The target is a bacterial ASCH domain-containing protein.

Target sequence: MNIIFKEEALSELYETGKTKDKKYKQICKNKRLVDGYIRAVGIIYDVECTDELKNFSFLHYEKLRHQQKEPLSSVRLVNGLVERLLFKETQDGIEVELIEIDSTHYGNKK

Starting nanobody, numbered sequentially rather than by an antibody scheme: QVQLVESGGGVVQPGRSLRLSCAASGFILGYFGMGWYRQAPGKQRELVASIKSYTGGTNYADSVKGRFTISRDNSKNTMYLQMNSLKPEDTAVYYCAKESSPDASHPRPRWGQGTQVTVSS

This is the structural model for those sequences.
């Protein structure tokens, strides 16, 4: 599936496991989170459409309806941790734009 | 530190088989798309075979379809290329590569040092 990285930090983290962006400093210190992110992005590359993400129950794929204007979707990075990868689905779910890794589990939208 | 080490190359007669190995260290091979490339003298590098990270979907160059099989063993963090019915045209240095992304801004896979395959009578 086609992937667009909204921020260079997300592309760097996928390709190298590291980024200099301070936004992800704590994630870069946690090998399980880094590995979980790379795994999630790899699965998104491998599937034909976002509906197939339902086949990976450990991802806990869900669509977030409360943002009304443009729906966001998410997958879990590590079982038992709160961090999730947020993304937009485009072209009827055959393309995604990776937005950010969210450490608040949707609770803090400030 | 990402490292890729190819092995299993050699000199063989046409029609014989070889199995190439790519031992990976510094990353989990199963998390990434992986590929085999080859470069013959005076020619540009070409993709021979690739395998997707989780679905295991494979792709082959037309010149090797039905003769070559890419596979991996995640328990050994190793990728393989089974090469059957070898032809003189298969003579090249073979490289394994970690595919980072189809993102055109970073198209360069990381390479091993390569292993020579020579098919001659």
């Amino acid at each position: 599936m086609n992937i667009i990285f909204k921020e260079e930090a997300l592309s760097e983290l996928y390709e190298t496991g590291k980024t200099k962006d301070k936004k992800y400093k704590q994630i870069c210190k946690n090998k399980r989170l880094v590995d979980g992110y790379i795994r999630a992005v790899g699965i998104i590359y491998d599937v034909e459409c976002t509906d197939e993400l339902k086949n990976f129950s450990f991802l806990h794929y869900e669509k977030l309806r409360h943002q009304q204007k443009e729906p966001l979707s998410s997958v879990r990075l590590v079982n038992g941790l709160v961090e999730r990868l947020l993304f937009k689905e485009t072209q009827d779910g055959i393309e995604v734009e990776l937005i950010e890794i969210d450490s608040t589990h949707y609770g803090n939208k400030k | 530190q990402v490292q890729l080490v190819e092995s299993g190359g050699g000199v063989v007669q046409p029609g014989r088989s070889l199995r190439l190995s790519c031992a990976a260290s510094g990353f989990i091979l199963g998390y990434f798309g992986m590929g085999w490339y080859r470069q013959a003298p005076g020619k540009q590098r070409e993709l021979v075979a690739s395998i997707k990270s989780y679905t295991g979907g494979t792709n082959y160059a037309d010149s090797v379809k039905g003769r070559f099989t890419i596979s991996r063993d995640n328990s050994k963090n190793t990728m393989y290329l089974q090469m059957n019915s070898l032809k003189p045209e298969d003579t090249a240095v073979y490289y394994c590569a970690k595919e980072s992304s189809p993102d055109a801004s970073h198209p360069r896979p990381r390479w091993g040092q390569g292993t020579q395959v020579t098919v001659s009578s």

All structures and binding outcomes here are computed predictions, so experiments might show something different.

## Candidate 1

The binder receives Y54F and T55D in CDR2 and R110Y in CDR3. The starting design has no reliable placement on the target, so the old residues have no contacts to report.

Applied to this binder, the edits are predicted to be detrimental to binding. The variant cannot be placed reliably either, leaving the loss unexplained. The starting design remains the parent, the best design so far and the basis for the next candidate.

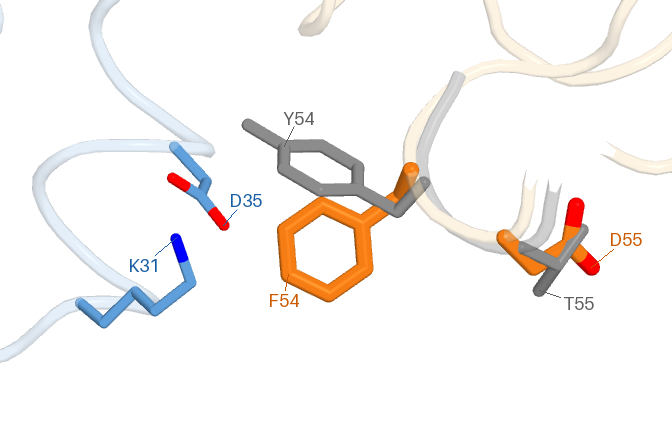
Y54F and T55D near target K31 and D35, with old side chains in gray, new ones in orange and target residues in blue. Each close-up shows one of several predicted models, with close polar atoms joined by dashes; the discussion ignores those that don't recur across predictions.

## Candidate 2

T55N in CDR2 is paired with P102Y in CDR3. What the old residues touch is again unknown.

As a result of these edits, predicted affinity decreases. The binding geometry is still uncertain, so contacts offer no reason. Neither edit is kept.

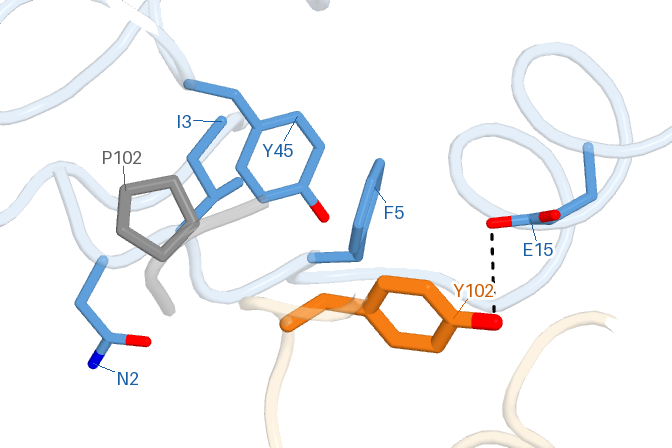
P102Y near target N2, I3, F5, E15 and Y45.

## Candidate 3

F32Y adds a hydroxyl to a CDR1 ring whose contacts in the parent are undefined.

F32Y is predicted to make the nanobody bind the target better. The complex now has a well-defined arrangement, in which Y32 lies against target Y14 and I38 and hydrogen bonds to the backbone of target Y14. Phenylalanine cannot make that bond, so the hydroxyl probably fixes the ring in place. This candidate becomes the parent.

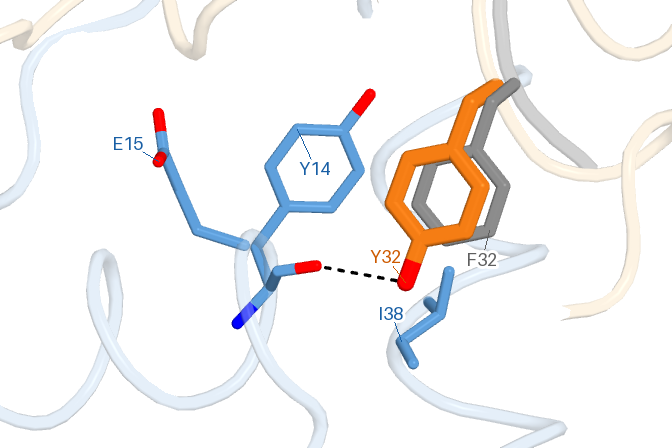
F32Y with target Y14, E15 and I38.

## Candidate 4

The edits are Y32W, T55E and S100R. In the parent, Y32 engages target Y14 and I38, T55 packs against and hydrogen bonds to target D46, and S100 grazes target E15.

The model output for this set is greatly impaired binding. The variant has no dependable pose. Tryptophan lacks the tyrosine hydroxyl, and glutamate brings a negative charge near target D46. Either could hurt, as could the bulky arginine, and the parent stays.

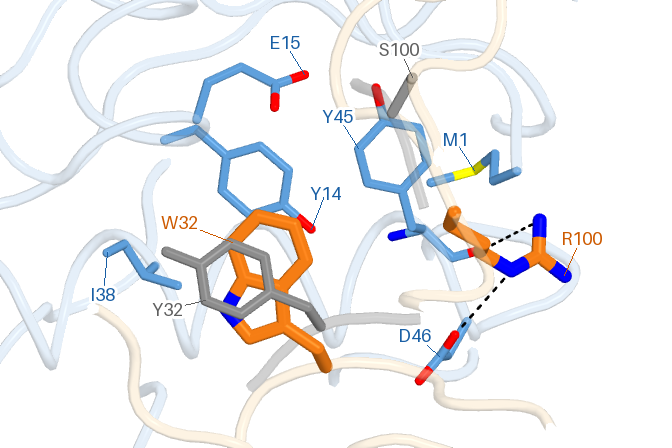
Y32W and S100R with target Y14, E15, I38, Y45 and D46.

## Candidate 5

Y32F comes with P102L and S105D in CDR3. Y32 bonds to the backbone of target Y14, P102 rests on target Y45, and S105 has no lasting contact.

The modelled interaction loses much of its strength against the parent, and the binder's placement becomes uncertain. This agrees with the value of the hydroxyl in candidate 3, although the CDR3 edits may add to the loss. All three are dropped.

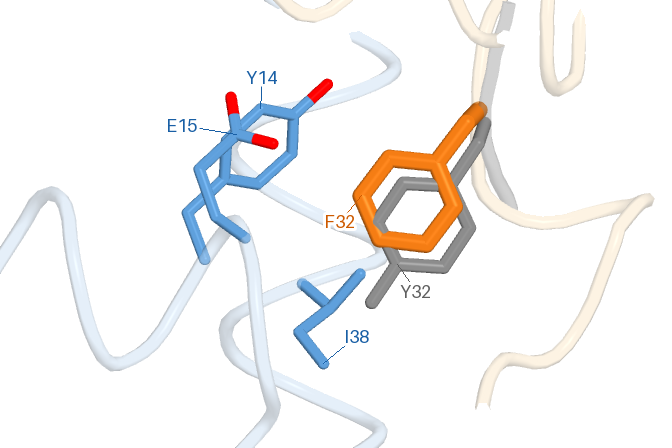
Y32F with target Y14, E15 and I38.

## Candidate 6

Y31E replaces a CDR1 tyrosine that lies against target D35 and I38, both in a helix.

The variant is predicted to bind less tightly than the parent. No new contacts can be assigned with confidence. Glutamate probably covers target I38 less well than a ring does, and it may repel target D35. Y31 is retained.

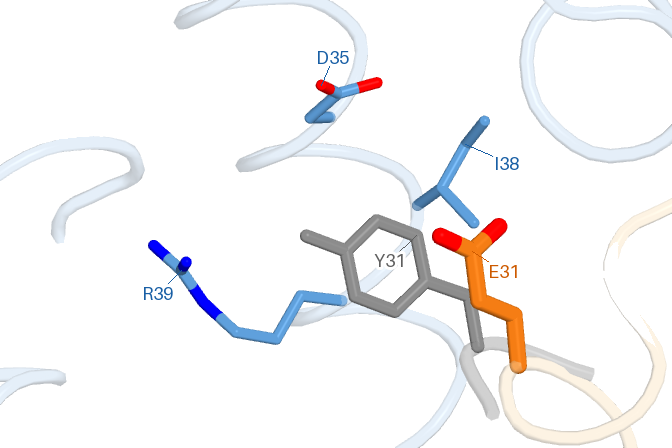
Y31E with target D35, I38 and R39.

## Candidate 7

This candidate combines K52N, K98N and D103W. K52 leans on target D46 and hydrogen bonds to its backbone, K98 bonds to the backbone of target E15, and D103 only brushes target F5.

Together, the edits are predicted to be highly detrimental to binding. No clear pose emerges. Asparagine may be too short to reach the backbone groups that the lysines bind, but its effect cannot be separated from that of the added tryptophan. The parent is unchanged.

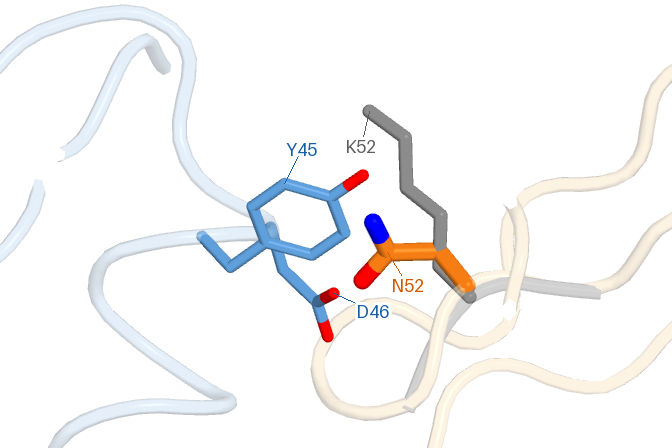
K52N with target Y45 and D46.

## Candidate 8

The edits are Y54F, H106T and R110Y. Y54 sits against target R39, I43 and F58, with a backbone hydrogen bond to target D46. H106 has no regular partner, and R110 forms a salt bridge with target E15.

With these edits, predicted affinity holds about level. F54 keeps the backbone bond and packs against target R39, G42 and I43, T106 grazes target S11, and Y110 makes no stable contact. The ring at 54 seems to matter more than its hydroxyl, and the salt bridge looks dispensable, unless the effects offset one another. The edits are not carried forward.

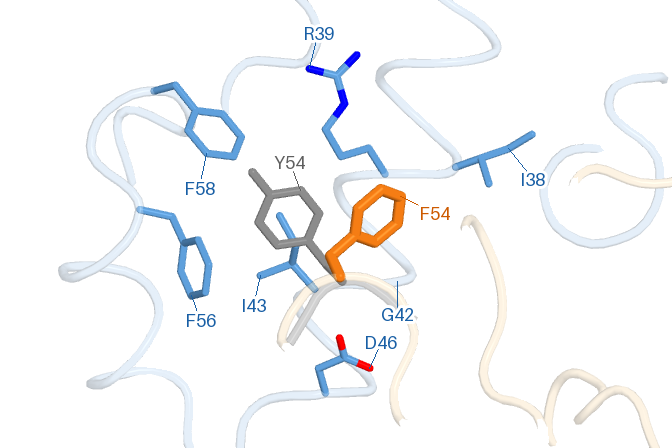
Y54F with target R39, G42, I43, D46 and F58.

## Candidate 9

Y54P is paired with P102V. Y54 covers target R39, I43 and F58 and bonds to target D46, while P102 meets target Y45.

The pair is expected to make the nanobody bind far worse. Its position on the target is no longer clear. Proline removes both the aromatic ring and the backbone NH at 54, a plausible cause, though P102V may contribute. Both edits are discarded.

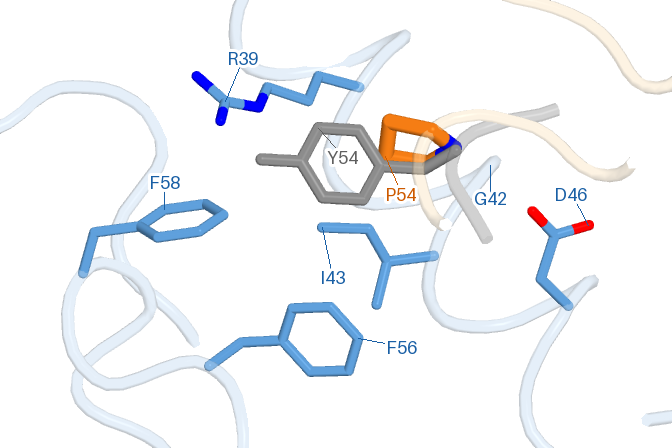
Y54P with target R39, G42, I43, D46 and F58.

## Candidate 10

T55V and S100L exchange two small polar side chains for nonpolar ones. T55 hydrogen bonds to target D46 through both backbone and side chain, and S100 just reaches target E15.

The model output for the pair is improved binding. V55 packs against target D46 and F56, and L100 against target Y14 and E15. Binder Y54 gains packing with target G42 and D46, while binder S53 loses its hydrogen bonds to them. Added packing appears to outweigh the lost polar bonds, though neither edit can be credited alone. This candidate is the new parent.

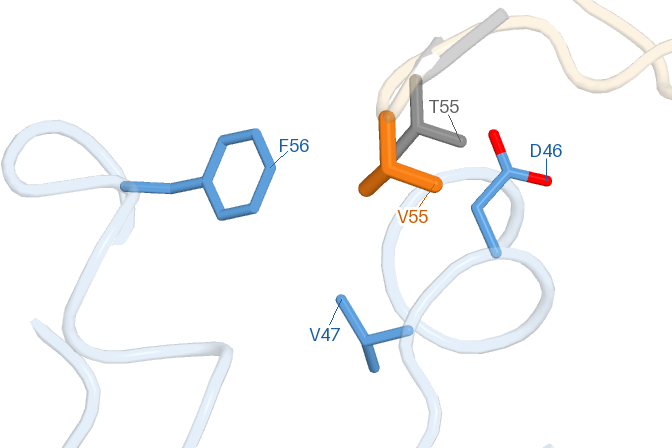
T55V with target D46, V47 and F56.

## Candidate 11

Y54K replaces the ring that now spans target R39, G42, I43 and D46.

The predicted interaction is much weaker than the parent's, and no trustworthy pose remains. A flexible lysine probably cannot cover the helix surface around target G42 as a flat ring does, and its charge may be unwelcome beside target R39. Y54 stays.

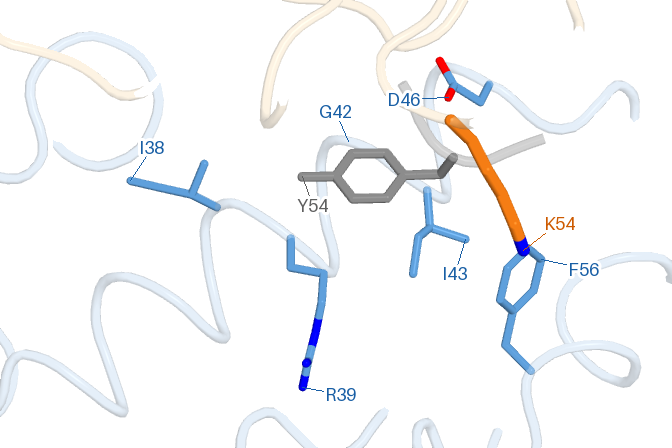
Y54K with target R39, G42, I43 and D46.

## Candidate 12

Y31N puts a small neutral amide in place of the ring on target D35 and I38.

The modelled complex is less tightly bound than the parent's. N31 still meets target I38 but not D35. Elsewhere, binder K52, S53 and H106 gain contacts with target E48, D46 and E8 respectively, and Y54 stops packing against target D46. Since both glutamate and asparagine fall short at 31, lost ring packing is a likelier common cause than charge. The edit is not kept.

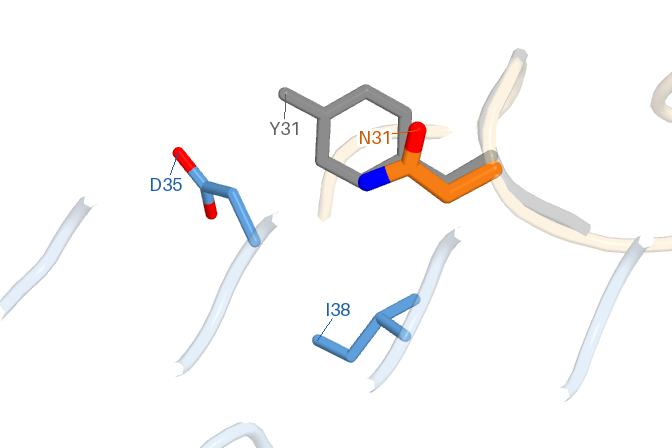
Y31N with target D35 and I38.

## Candidate 13

Y31W enlarges the ring on target D35 and I38, while Y54V shrinks the side chain over target R39, G42, I43 and D46.

Applied to the parent, these edits are predicted to be strongly detrimental to binding. The new contacts are unresolved. Losing the ring at 54 could account for the result, so it says little about tryptophan at 31. The parent keeps both tyrosines.

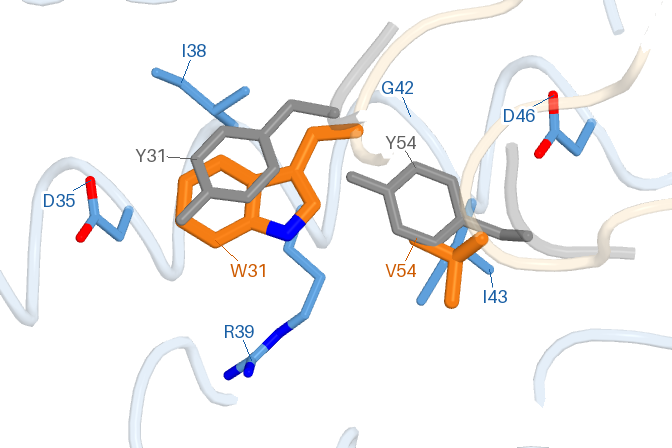
Y54V and Y31W with target D35, I38, R39, G42, I43 and D46.

## Candidate 14

V55T and L100S restore two starting residues, alongside R110Y. V55 contacts target D46 and F56, L100 contacts target Y14 and E15, and R110 has no persistent contact in this parent.

As a result of the three edits, computed affinity decreases. The binder shifts, and T55 regains a backbone bond to target D46 but misses target F56. S100 and Y110 only skim the surface. Binder S53 recovers its bonds to target G42 and D46, while Y54 trades packing on those residues for target F56. Much of candidate 10's packing is undone, which may explain the loss without singling out an edit. The parent stands.

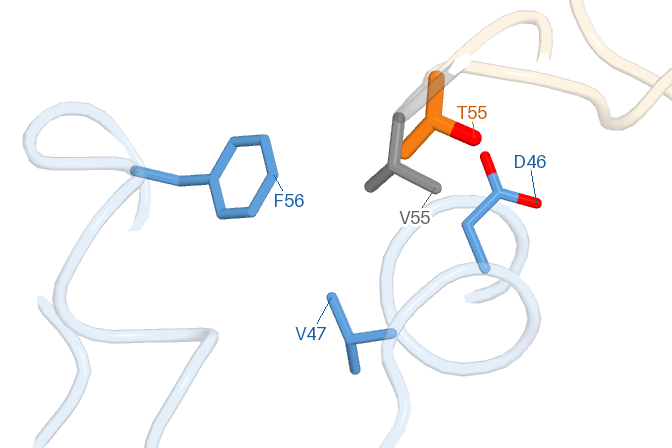
V55T with target D46, V47 and F56.

## Candidate 15

Y54R substitutes arginine for the tyrosine lying across target R39, G42, I43 and D46.

Y54R is predicted to make the binder hold the target far more weakly. The variant cannot be positioned with confidence. As with lysine, a long positive side chain seems a poor substitute for a ring beside target R39, even with the acidic target D46 nearby. The edit is dropped.

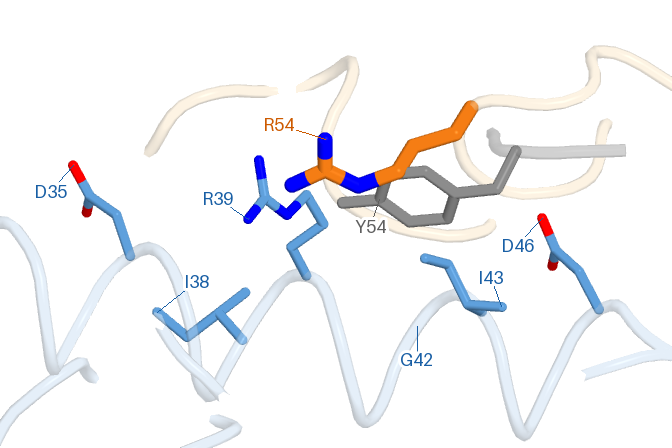
Y54R with target R39, G42, I43 and D46.

## Candidate 16

G33R in CDR1 joins S53P and Y54W in CDR2. G33 has no consistent contact, S53 and Y54 make backbone hydrogen bonds to target D46, and the Y54 ring covers target R39, G42, I43 and D46.

The model output for this combination is improved binding. R33 forms a salt bridge with target D46, lies along target Y45 and bonds to its backbone. W54 preserves the tyrosine's contacts, while P53 touches target D46 only lightly. Binder P102 gains packing with target I3 and F5, and K52 loses its bond to the backbone of target D46.

The arginine's new contacts are a plausible source of the gain, but a broader ring or a stiffer loop could also help. All three edits pass into the new parent.

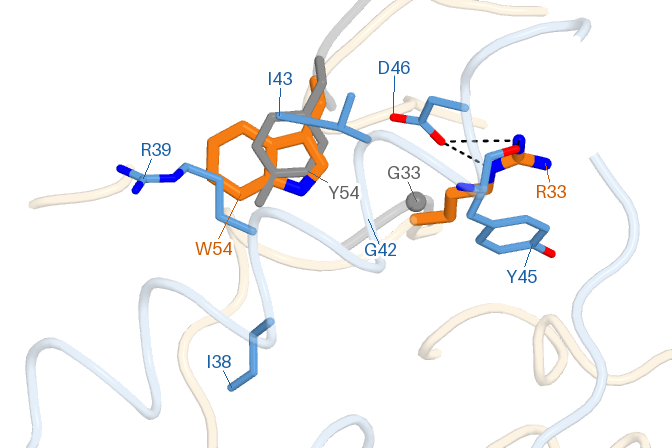
Y54W and G33R with target R39, G42, I43, Y45 and D46.

## Candidate 17

The edits are Y32R, P53V and D103I. Y32 packs against target Y14 and I38 and bonds to the former's backbone. P53 and D103 make glancing contact with target D46 and I3 respectively.

The variant's predicted interaction loses a great deal of strength against the parent. In a shifted pose, R32 bonds to the backbones of target Y14 and E15 but leaves target I38. V53 and K52 bond to target D46, and I103 meets target N2, while binder P102 loses target I3, F5 and Y45. The extra hydrogen bonds apparently do not repay the lost nonpolar packing. None of the edits is kept.

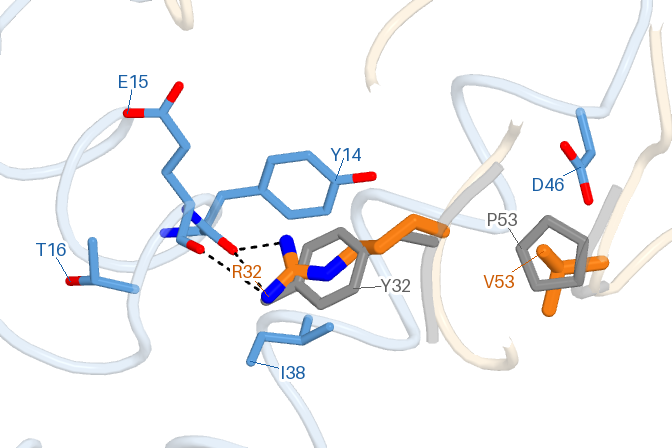
Y32R and P53V with target Y14, E15, T16, I38 and D46.

## Candidate 18

L100S is made alone. L100, which met target Y14 and E15 in candidate 10, has no sustained contact in the current parent.

The variant is predicted to bind more tightly than the parent. S100 only brushes target Y14 and E15, so the contacts do not explain the gain. A small polar residue may simply suit a position where leucine no longer packs. Candidate 14 carries the same edit with other changes and in a parent where leucine does pack, which may account for the difference. L100S is kept.

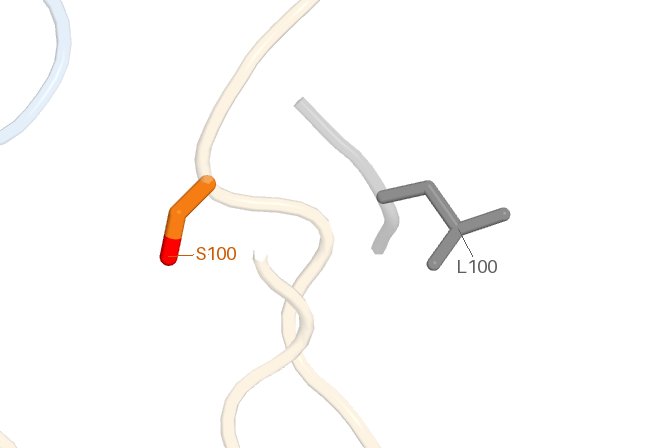
L100S, with no target residue near enough to be drawn.

## The resulting design

Candidate 18 is the best overall and is predicted to bind far better than the start. It carries F32Y, G33R, S53P, Y54W and T55V, with position 100 back at serine.

Final sequence: QVQLVESGGGVVQPGRSLRLSCAASGFILGYYRMGWYRQAPGKQRELVASIKPWVGGTNYADSVKGRFTISRDNSKNTMYLQMNSLKPEDTAVYYCAKESSPDASHPRPRWGQGTQVTVSS

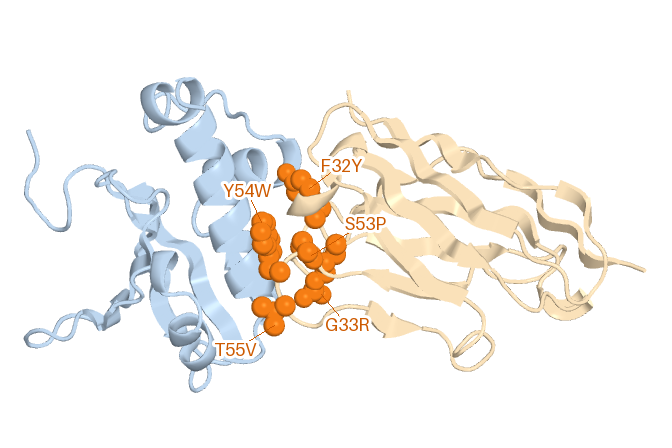
The whole final complex, with the target in pale blue, the binder in pale orange and side chains that differ from the start as orange spheres.

The predictions favor aromatic side chains at binder positions 31, 32 and 54, set against the target's helices. Tyrosine at 31 covers target D35 and I38. Tyrosine at 32 combines packing with a hydrogen bond to the backbone of target Y14. Position 54 accommodates tyrosine, phenylalanine or tryptophan over target R39, G42 and I43.

Around target Y45 and D46, the favored design has arginine at 33, lysine at 52, proline at 53 and a small nonpolar valine at 55, which also reaches target F56. In CDR3, K98 and R108 engage target E15, E99 bonds to target Y45, and P102 sits among target I3, F5, Y14 and Y45. None of these binder residues is tested alone, so their individual value is less certain. In this setting, serine is preferred to leucine at 100.

The predictions argue against removing the hydroxyl at 32, exchanging the ring at 31 for a smaller polar or acidic residue, and putting a positive charge at 54. Combined edits also suggest avoiding proline or valine at 54, acidic residues at 55 and replacements for P102.